# Side-chain swaps in an antibody against a bacterial DUF433 protein

A lone arginine stands out in this site on a bacterial DUF433 domain-containing protein. It sits in a loop, near a greasy helical patch, an acidic pair and a second loop bearing tyrosine, serine and histidine.

Target: MIDRITANPRILGGKPIIRGTRLSVEFILDLLASDVTEEEILEDYSHLTKDDIHACLRYAARSCKNEIYVEFGSVAA

Starting antibody Fv: VH: EVKLVESGGGLVKPGGSLKLSCTASGINIKHLLLSWVRQIPEKRLEWVASIDHSGFPEYPDSVKGRFTISRDNVRNILYLQMSSLRSEDTALYYCARSMDLRYWGQGTLVTVSS VL: DIVMTQAAFSNPVTLGTSASISCRSTKSVVNYNGKIYLYWYLQKPGQSPQLLIYQLSNRYSGVPDRFSSSGSGTDFTLRISRVEAEDVGVYYCAQSLNQETTFGGGTKLEIK

The predicted pose of the binder on its target:
């Protein structure tokens, strides 16, 4: 859920974090990209739920949603 | 195989300082939450420090201001800097993985005595 | 501080029978999302503590199903069915609500 993600300027310089933690969306995504499984994440950070990890993924997907692709010398179809 | 090995314990006089190390092998500590827990001789277990992946520490009031937890992710080592040591700090000191303390080292003995 | 209280000794048990170890907290260890931050550890003679049960009732990897735990927000019980010689040791309960862990004094399991 997107509402599981918040920002606090006192925590990690205001990076998006999971509510109630010091765990950033970026950190969770970096773990997943490094082949750390969801199960392994939940073992080391057992106060998290599967929904918290999925909220990180949804947050990132929504951040990509409004990007505009422009090529030099053309208009993308 | 994952191993956590503590070192640096010894005999120290009250008011003295000591730095403990926990060397990890078989796992990269970079992304882990790590803790120090001590066992007072005979029985009691007491949590004394934790440090998250970003280097943010937590301490109980009993050691706050006297102990400093730190991590060296390049060397894969967790540290506990102890200062202003008291006789009640005498204990076997373990490092442990995660907030749930899922895996413990074997401990290093600190004795504070005159 | 949340104080965890355990008796220092269990009643001695015969091998193959059941044992129960009680733990009481001075305050609830239930967080706002309903998770119960209650843990059980075993320290066998000459060894470091090992996790048995996390978050009230979840067995840690490799822990036999004869270990179980139940309880409310302040009163908790570890049950060991079919006690074996390898179960000898000291059992600690602990709580980690608000990321500040406190342990009970430990209960020594004795076998007749």
């Amino acid at each position: 859920m997107i509402d599981r993600i918040t920002a606090n300027p006192r925590i990690l310089g205001g990076k998006p974090i999971i509510r109630g933690t010091r765990l950033s969306v970026e950190f969770i995504l970096d773990l997943l990209a490094s082949d750390v499984t969801e199960e392994e994440i939940l073992e080391d950070y057992s106060h998290l739920t599967k929904d918290d990890i999925h909220a990180c993924l949804r947050y990132a997907a929504r951040s990509c949603k409004n990007e505009i692709y422009v090529e030099f010398g053309s208009v993308a179809a | 195989e994952v191993k956590l090995v503590e070192s640096g314990g010894g005999l120290v006089k009250p008011g003295g300082s000591l730095k403990l190390s926990c060397t990890a092998s078989g796992i990269n500590i970079k992304h882990l939450l790590l803790s120090w827990v001590r066992q007072i001789p005979e029985k009691r277990l007491e949590w004394v420090a934790s440090i998250d992946h970003s280097g943010f520490p937590e301490y109980p009031d009993s050691v706050k201001g006297r102990f400093t937890i730190s991590r060296d992710n390049v060397r894969n080592i967790l540290y506990l800097q102890m200062s202003s040591l008291r006789s009640e700090d005498t204990a076997l000191y373990y490092c442990a993985r995660s907030m749930d303390l899922r895996y413990w080292g074997q401990g290093t003995l600190v004795t504070v005595s005159s | 501080d949340i104080v965890m209280t355990q008796a220092a000794f269990s009643n001695p048990v015969t091998l193959g029978t059941s044992a129960s170890i009680s733990c009481r907290s001075t305050k609830s260890v239930v967080n706002y999302n309903g998770k119960i931050y209650l843990y059980w550890y075993l320290q066998k003679p000459g060894q470091s503590p090992q996790l048995l049960i996390y978050q009230l009732s979840n067995r840690y990897s490799g822990v036999p199903d004869r270990f179980s735990s139940s309880g409310s927000g302040t009163d908790f019980t570890l049950r060991i069915s079919r006690v074996e010689a390898e179960d000898v040791g000291v059992y600690y309960c602990a709580q980690s609500l608000n990321q500040e862990t406190t342990f009970g004094g430990g209960t020594k399991l004795e076998i007749k």

All structures and binding effects here were computed and would need checking at the bench. Numbering is sequential along each chain. Each variant was compared with the template, meaning the best design up to that point.

## Heavy L33Y

Heavy L33, in CDR-H1, only grazed target Y45. With tyrosine there, predicted affinity was essentially unchanged, and the template stayed. The ring packed against Y45, but light K35 lost its hydrogen bond to the target L48 backbone, so gains and losses may have cancelled.

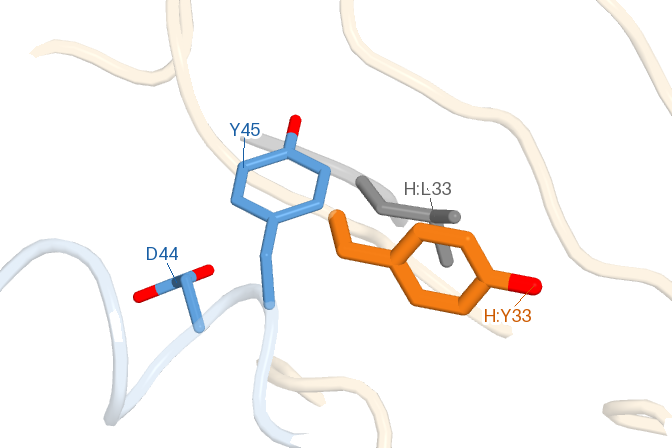
Heavy L33Y beside target D44 and Y45, with the old side chain gray, the new one orange and the target blue. The close-ups each come from a single predicted structure, whose polar contacts are dashed; the text goes by what most predictions agree on, which may be fewer bonds.

## Heavy D100T

Heavy D100, in CDR-H3, hydrogen-bonded to target S46. Predicted affinity fell with threonine. The new residue bonded to the target E43 backbone instead, and heavy R102 gained salt bridges to target E43 and D44. These apparently could not replace a carboxylate accepting a hydrogen bond from S46.

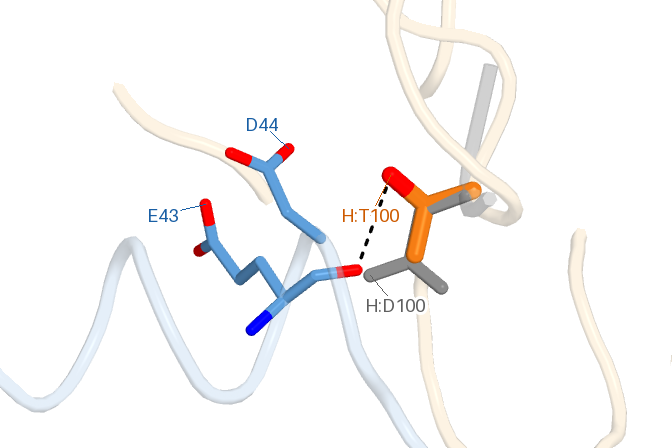
Heavy D100T overlaid near target E43 and D44.

## Heavy H53G/F56L/S98L/D100T

Heavy H53 lay against target F27, F56 against target R22 and S98 against target D44, while D100 bonded to target S46. Predicted affinity fell sharply, and no reliable pose emerged. Removing two rings probably cost packing, though D100T was already unfavorable alone.

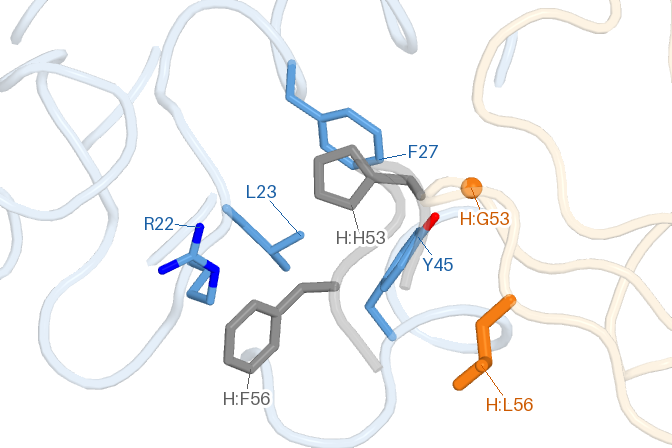
Heavy H53G/F56L with target R22, L23, F27 and Y45.

## Heavy R97N/S98T

Both CDR-H3 residues met target D44, heavy R97 through a salt bridge and S98 through packing. The pair of swaps lowered predicted affinity. Neither new residue kept a steady contact, and the pose shifted, with heavy D52 trading target R22 for K15. Neutral asparagine may have left the loop without its anchor on D44.

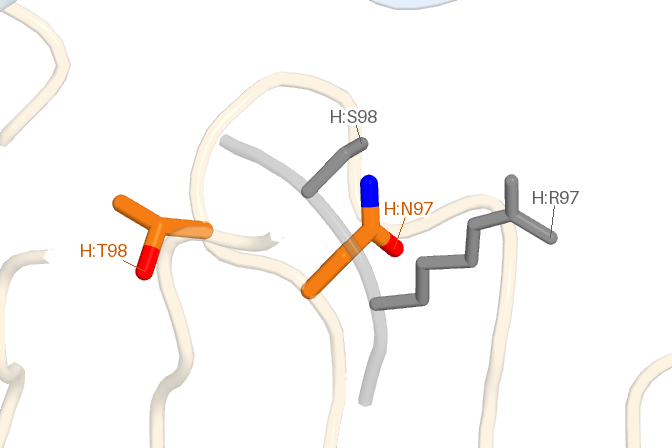
Heavy R97N/S98T in an overlay of the two binders.

## Heavy H31R/L32R/S54H/F56Y

Heavy H31 rested on target F27 and L31, its backbone bonding to target Y45. Heavy L32 touched target D44, and S54 and F56 flanked target R22. A large fall in predicted affinity followed, with no dependable pose. Arginine may suit the greasy patch poorly, but the swaps cannot be separated.

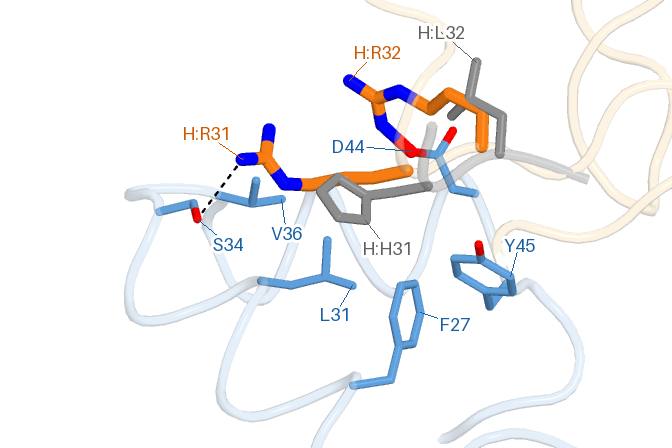
Heavy H31R/L32R near target F27, L31, D44 and Y45.

## Heavy S54F/S98T/D100A/R102E

Heavy S54 and D100 bonded to target R22 and S46 respectively, S98 touched target D44, and R102 bonded to the target E43 backbone. Predicted affinity dropped steeply, and the pose became uncertain. Phenylalanine and alanine side chains cannot make those hydrogen bonds, and glutamate would likely repel the acidic pair.

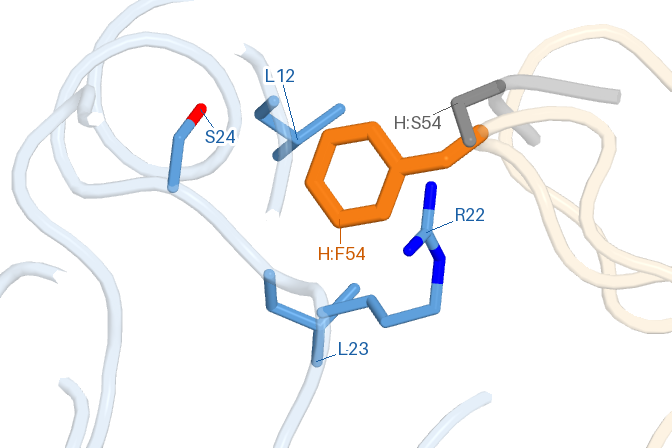
Heavy S54F overlaid near target L12, R22 and L23.

## Heavy D52R and light Q55Y

Heavy D52 formed a salt bridge with target R22, and light Q55 bonded to both backbone and side chain of target S46. Together the swaps sent predicted affinity far down, leaving no trustworthy pose. Arginine facing arginine is a plausible cause, though tyrosine could also have crowded S46.

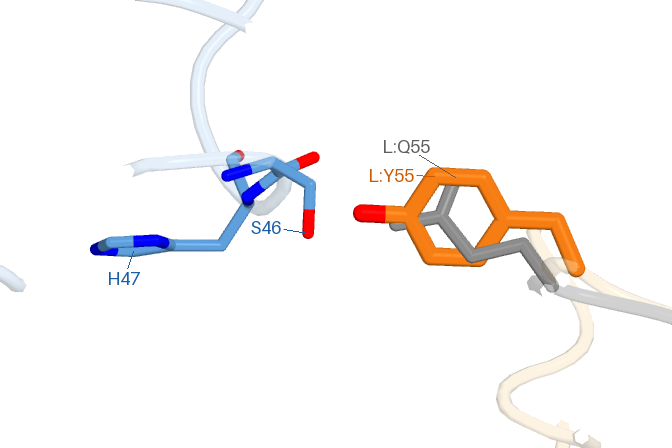
Light Q55Y overlaid beside target S46 and H47.

## Heavy H31P/E58L

Heavy H31 covered target F27 and L31, whereas E58, in CDR-H2, had no steady partner. Predicted affinity rose, and this variant became the template. Proline kept the packing and the backbone bond to target Y45, and leucine made no lasting contact. The contacts don't explain the gain, although proline might stiffen CDR-H1 while offering a nonpolar face.

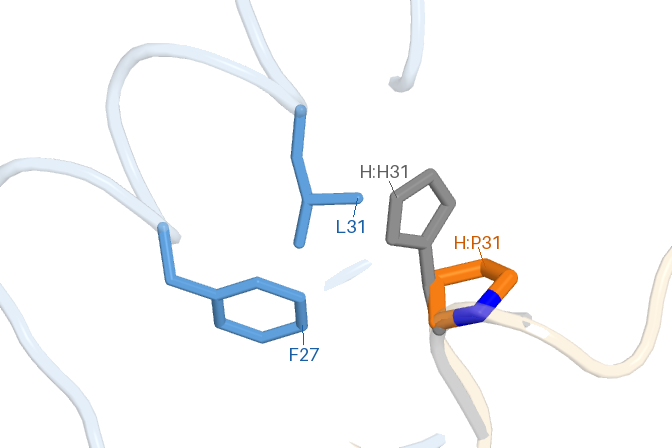
Heavy H31P against target F27 and L31.

## Light Y32S

Light Y32, in CDR-L1, brushed target R19. Serine left predicted affinity about level, so tyrosine was kept. The faint contact disappeared, suggesting that it had contributed little.

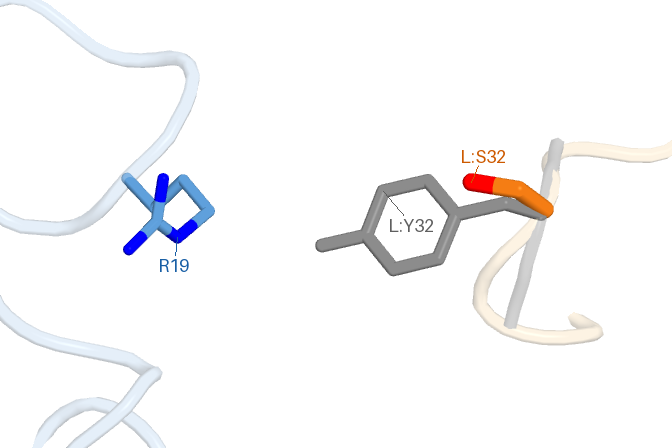
Light Y32S near target R19.

## Light S96N

Light S96, in CDR-L3, had no consistent target contact. Asparagine raised predicted affinity and joined the template. It packed on target H47 and bonded to it through its own backbone. Heavy M99 also gained a backbone bond with target D44, while light K35 and Q55 each lost a bond to target S46. The slightly longer side chain may have helped seat the H47 loop.

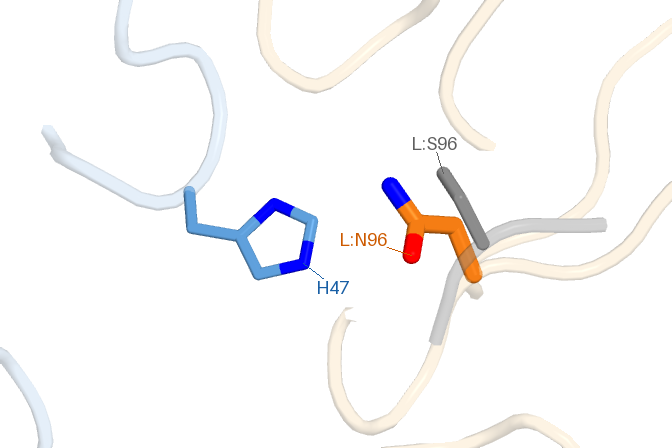
Light S96N beside target H47.

## Heavy H53D/M99Q/R102L and light Y37F

Heavy H53 touched target F27, and heavy M99 and light Y37 packed on target H47. M99 also bonded to the target D44 backbone, and heavy R102 now made a salt bridge with target E43. Predicted affinity plunged, and no pose could be assigned with confidence. Losing that bridge and putting an acid against F27 are both plausible contributors.

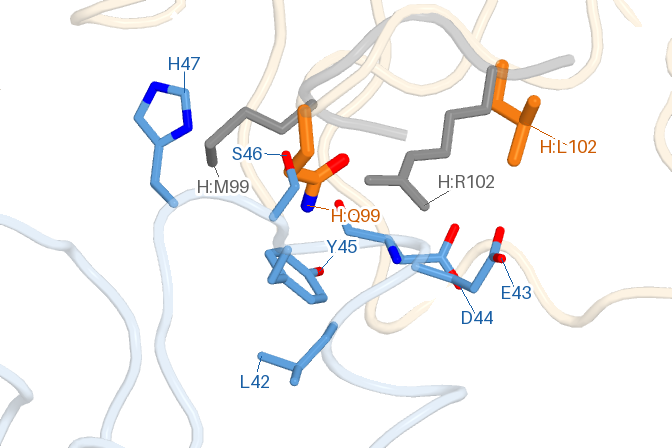
Heavy M99Q/R102L overlaid along target L42 through H47.

## Heavy H53L/S54E

In CDR-H2, heavy H53 packed on target F27 and S54 bonded to target R22. The variant showed a large fall in predicted affinity. Leucine settled on target L31, glutamate lay against F27 and close to target D30, and heavy D52 lost its bridge to R22. Repulsion between glutamate and D30 may have helped dislodge the loop.

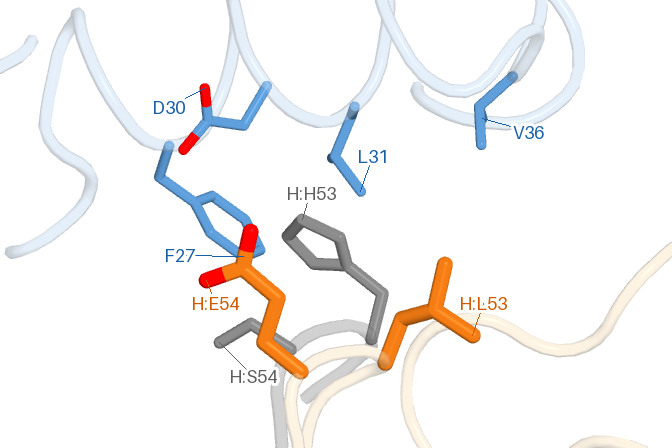
Heavy H53L/S54E overlaid with target F27, D30, L31 and V36.

## Heavy L33M/D52S and light Y32W/Y39Q

Heavy L33 now packed on target Y45, and D52 paired with target R22. Light Y32 and Y39 skimmed target R19 and H47 respectively. Predicted affinity came out far lower. Methionine packed on target D44 and Y45 and tryptophan on R19, while glutamine had no steady partner. Both heavy 52 and 54 let go of R22, a loss that probably outweighed the extra packing.

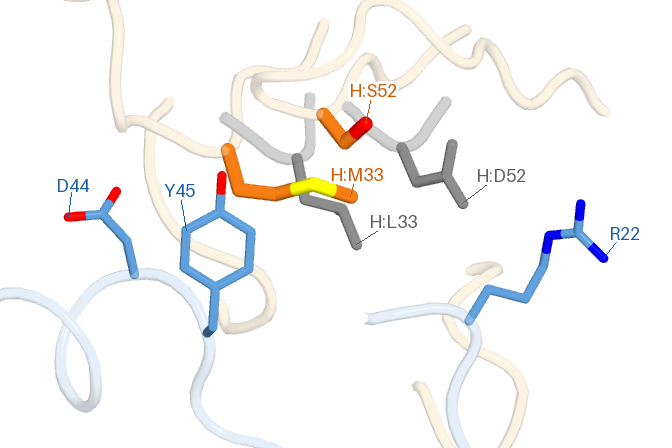
Heavy L33M/D52S with target R22, D44 and Y45.

## Heavy P57G/M99Q and light K35R/T101V

Heavy M99 packed on target H47 and shared a backbone bond with target D44. Light K35 by now only skirted target S46 through T49, and heavy P57 and light T101 had no steady contacts. Predicted affinity rose, and all four swaps entered the template.

Glutamine kept methionine's contacts and added hydrogen bonds to the H47 side chain and the S46 and H47 backbone. The other swaps gained no contacts. An amide with methionine's reach plausibly suits this polar loop, but M99Q was never tested alone, and it had not rescued the earlier combination containing it.

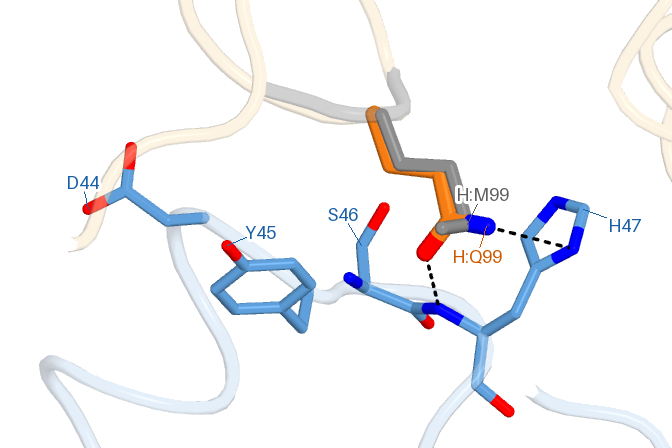
Heavy M99Q among target D44, Y45, S46 and H47.

## Heavy D52W/D100L and light N96Q/L97E

Heavy D52 held target R22 and D100 held target S46. Light N96 bonded to target H47, which light L97 grazed. Predicted affinity fell a long way. The antibody adopted a different pose, with tryptophan on target Y45, glutamine bonding to the target E43 backbone, and the other new residues lacking steady contacts. Removing both aspartates likely cost the original pose its polar anchors.

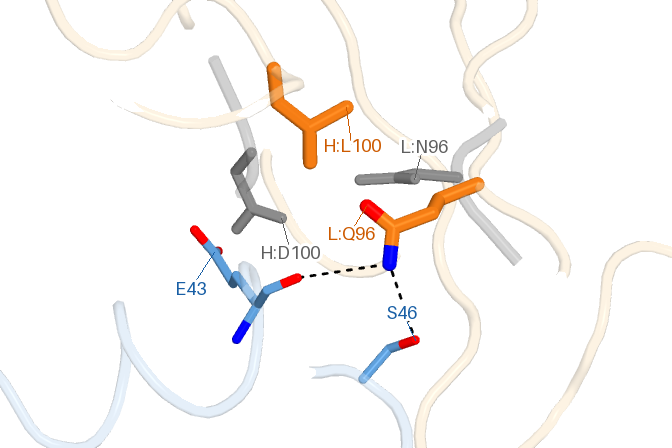
Heavy D100L and light N96Q overlaid near target E43 and S46.

## Heavy H53D

Heavy H53 packed on target L23 and F27 in this template. Aspartate brought predicted affinity down. It still touched F27 but no longer reached L23. A small charged group probably covers this nonpolar surface less well than a histidine ring.

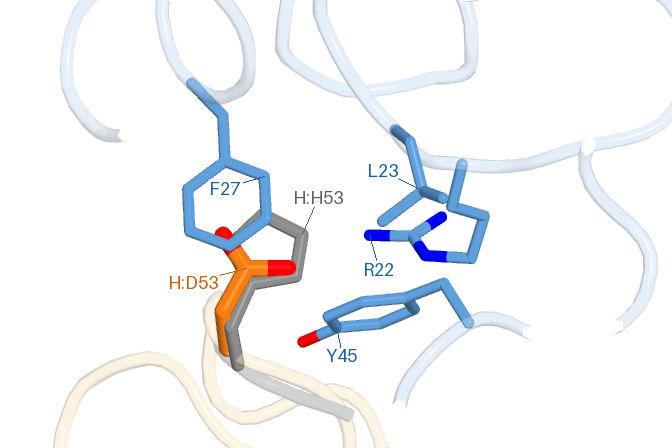
Heavy H53D with target R22, L23, F27 and Y45.

## Heavy Y103K

Heavy Y103, at the end of CDR-H3, hydrogen-bonded to target E43. With lysine, predicted affinity fell. No salt bridge formed, and heavy S54 also lost its bond to target R22. The rigid ring may have positioned its hydroxyl in a way that flexible lysine could not match.

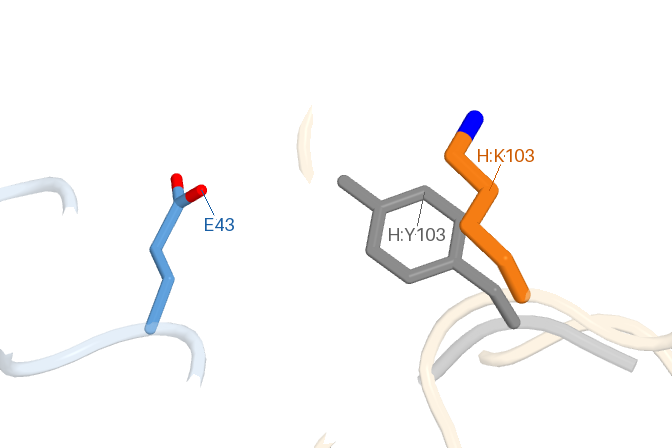
Heavy Y103K near target E43.

## The resulting design

The best design carried heavy H31P/P57G/E58L/M99Q and light K35R/S96N/T101V. Its predicted affinity was far above that of the start, with moderate confidence in the modelled interface.

Final Fv: VH: EVKLVESGGGLVKPGGSLKLSCTASGINIKPLLLSWVRQIPEKRLEWVASIDHSGFGLYPDSVKGRFTISRDNVRNILYLQMSSLRSEDTALYYCARSQDLRYWGQGTLVTVSS VL: DIVMTQAAFSNPVTLGTSASISCRSTKSVVNYNGRIYLYWYLQKPGQSPQLLIYQLSNRYSGVPDRFSSSGSGTDFTLRISRVEAEDVGVYYCAQNLNQEVTFGGGTKLEIK

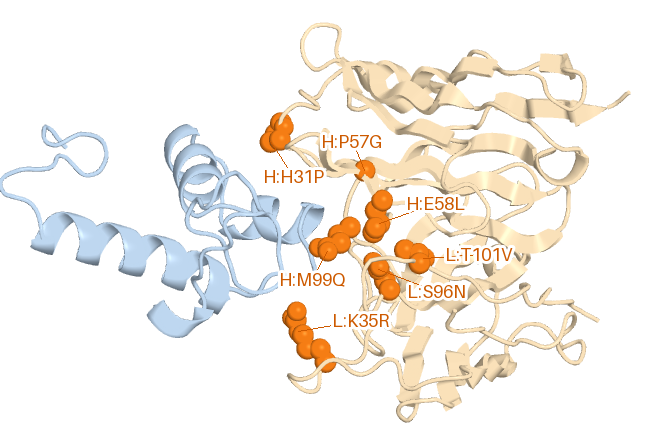
The final complex, with the target pale blue, the binder pale orange and side chains differing from the start as orange spheres.

## What this target wants

At target R22, the predictions favored an acid at heavy 52, a small hydroxyl at 54 and an aromatic ring at 56, though these were only tested in combinations. The patch of target L23, F27 and L31 suited compact rings, with proline at heavy 31 and histidine at 53.

Target E43 and D44 were best met by arginines at heavy 97 and 102, with tyrosines at heavy 103 and light 60 bonding to E43. Target S46 and H47 favored polar partners: aspartate at heavy 100, glutamine at heavy 99 and light 55, and asparagine at light 96.

The predictions argued against acids at heavy 53 or 54, removing either aspartate anchor, and assuming that any positive charge near E43 would pair with it. Swaps at heavy 33 and light 32 alone made little difference, and new contacts did not compensate when established polar anchors were lost.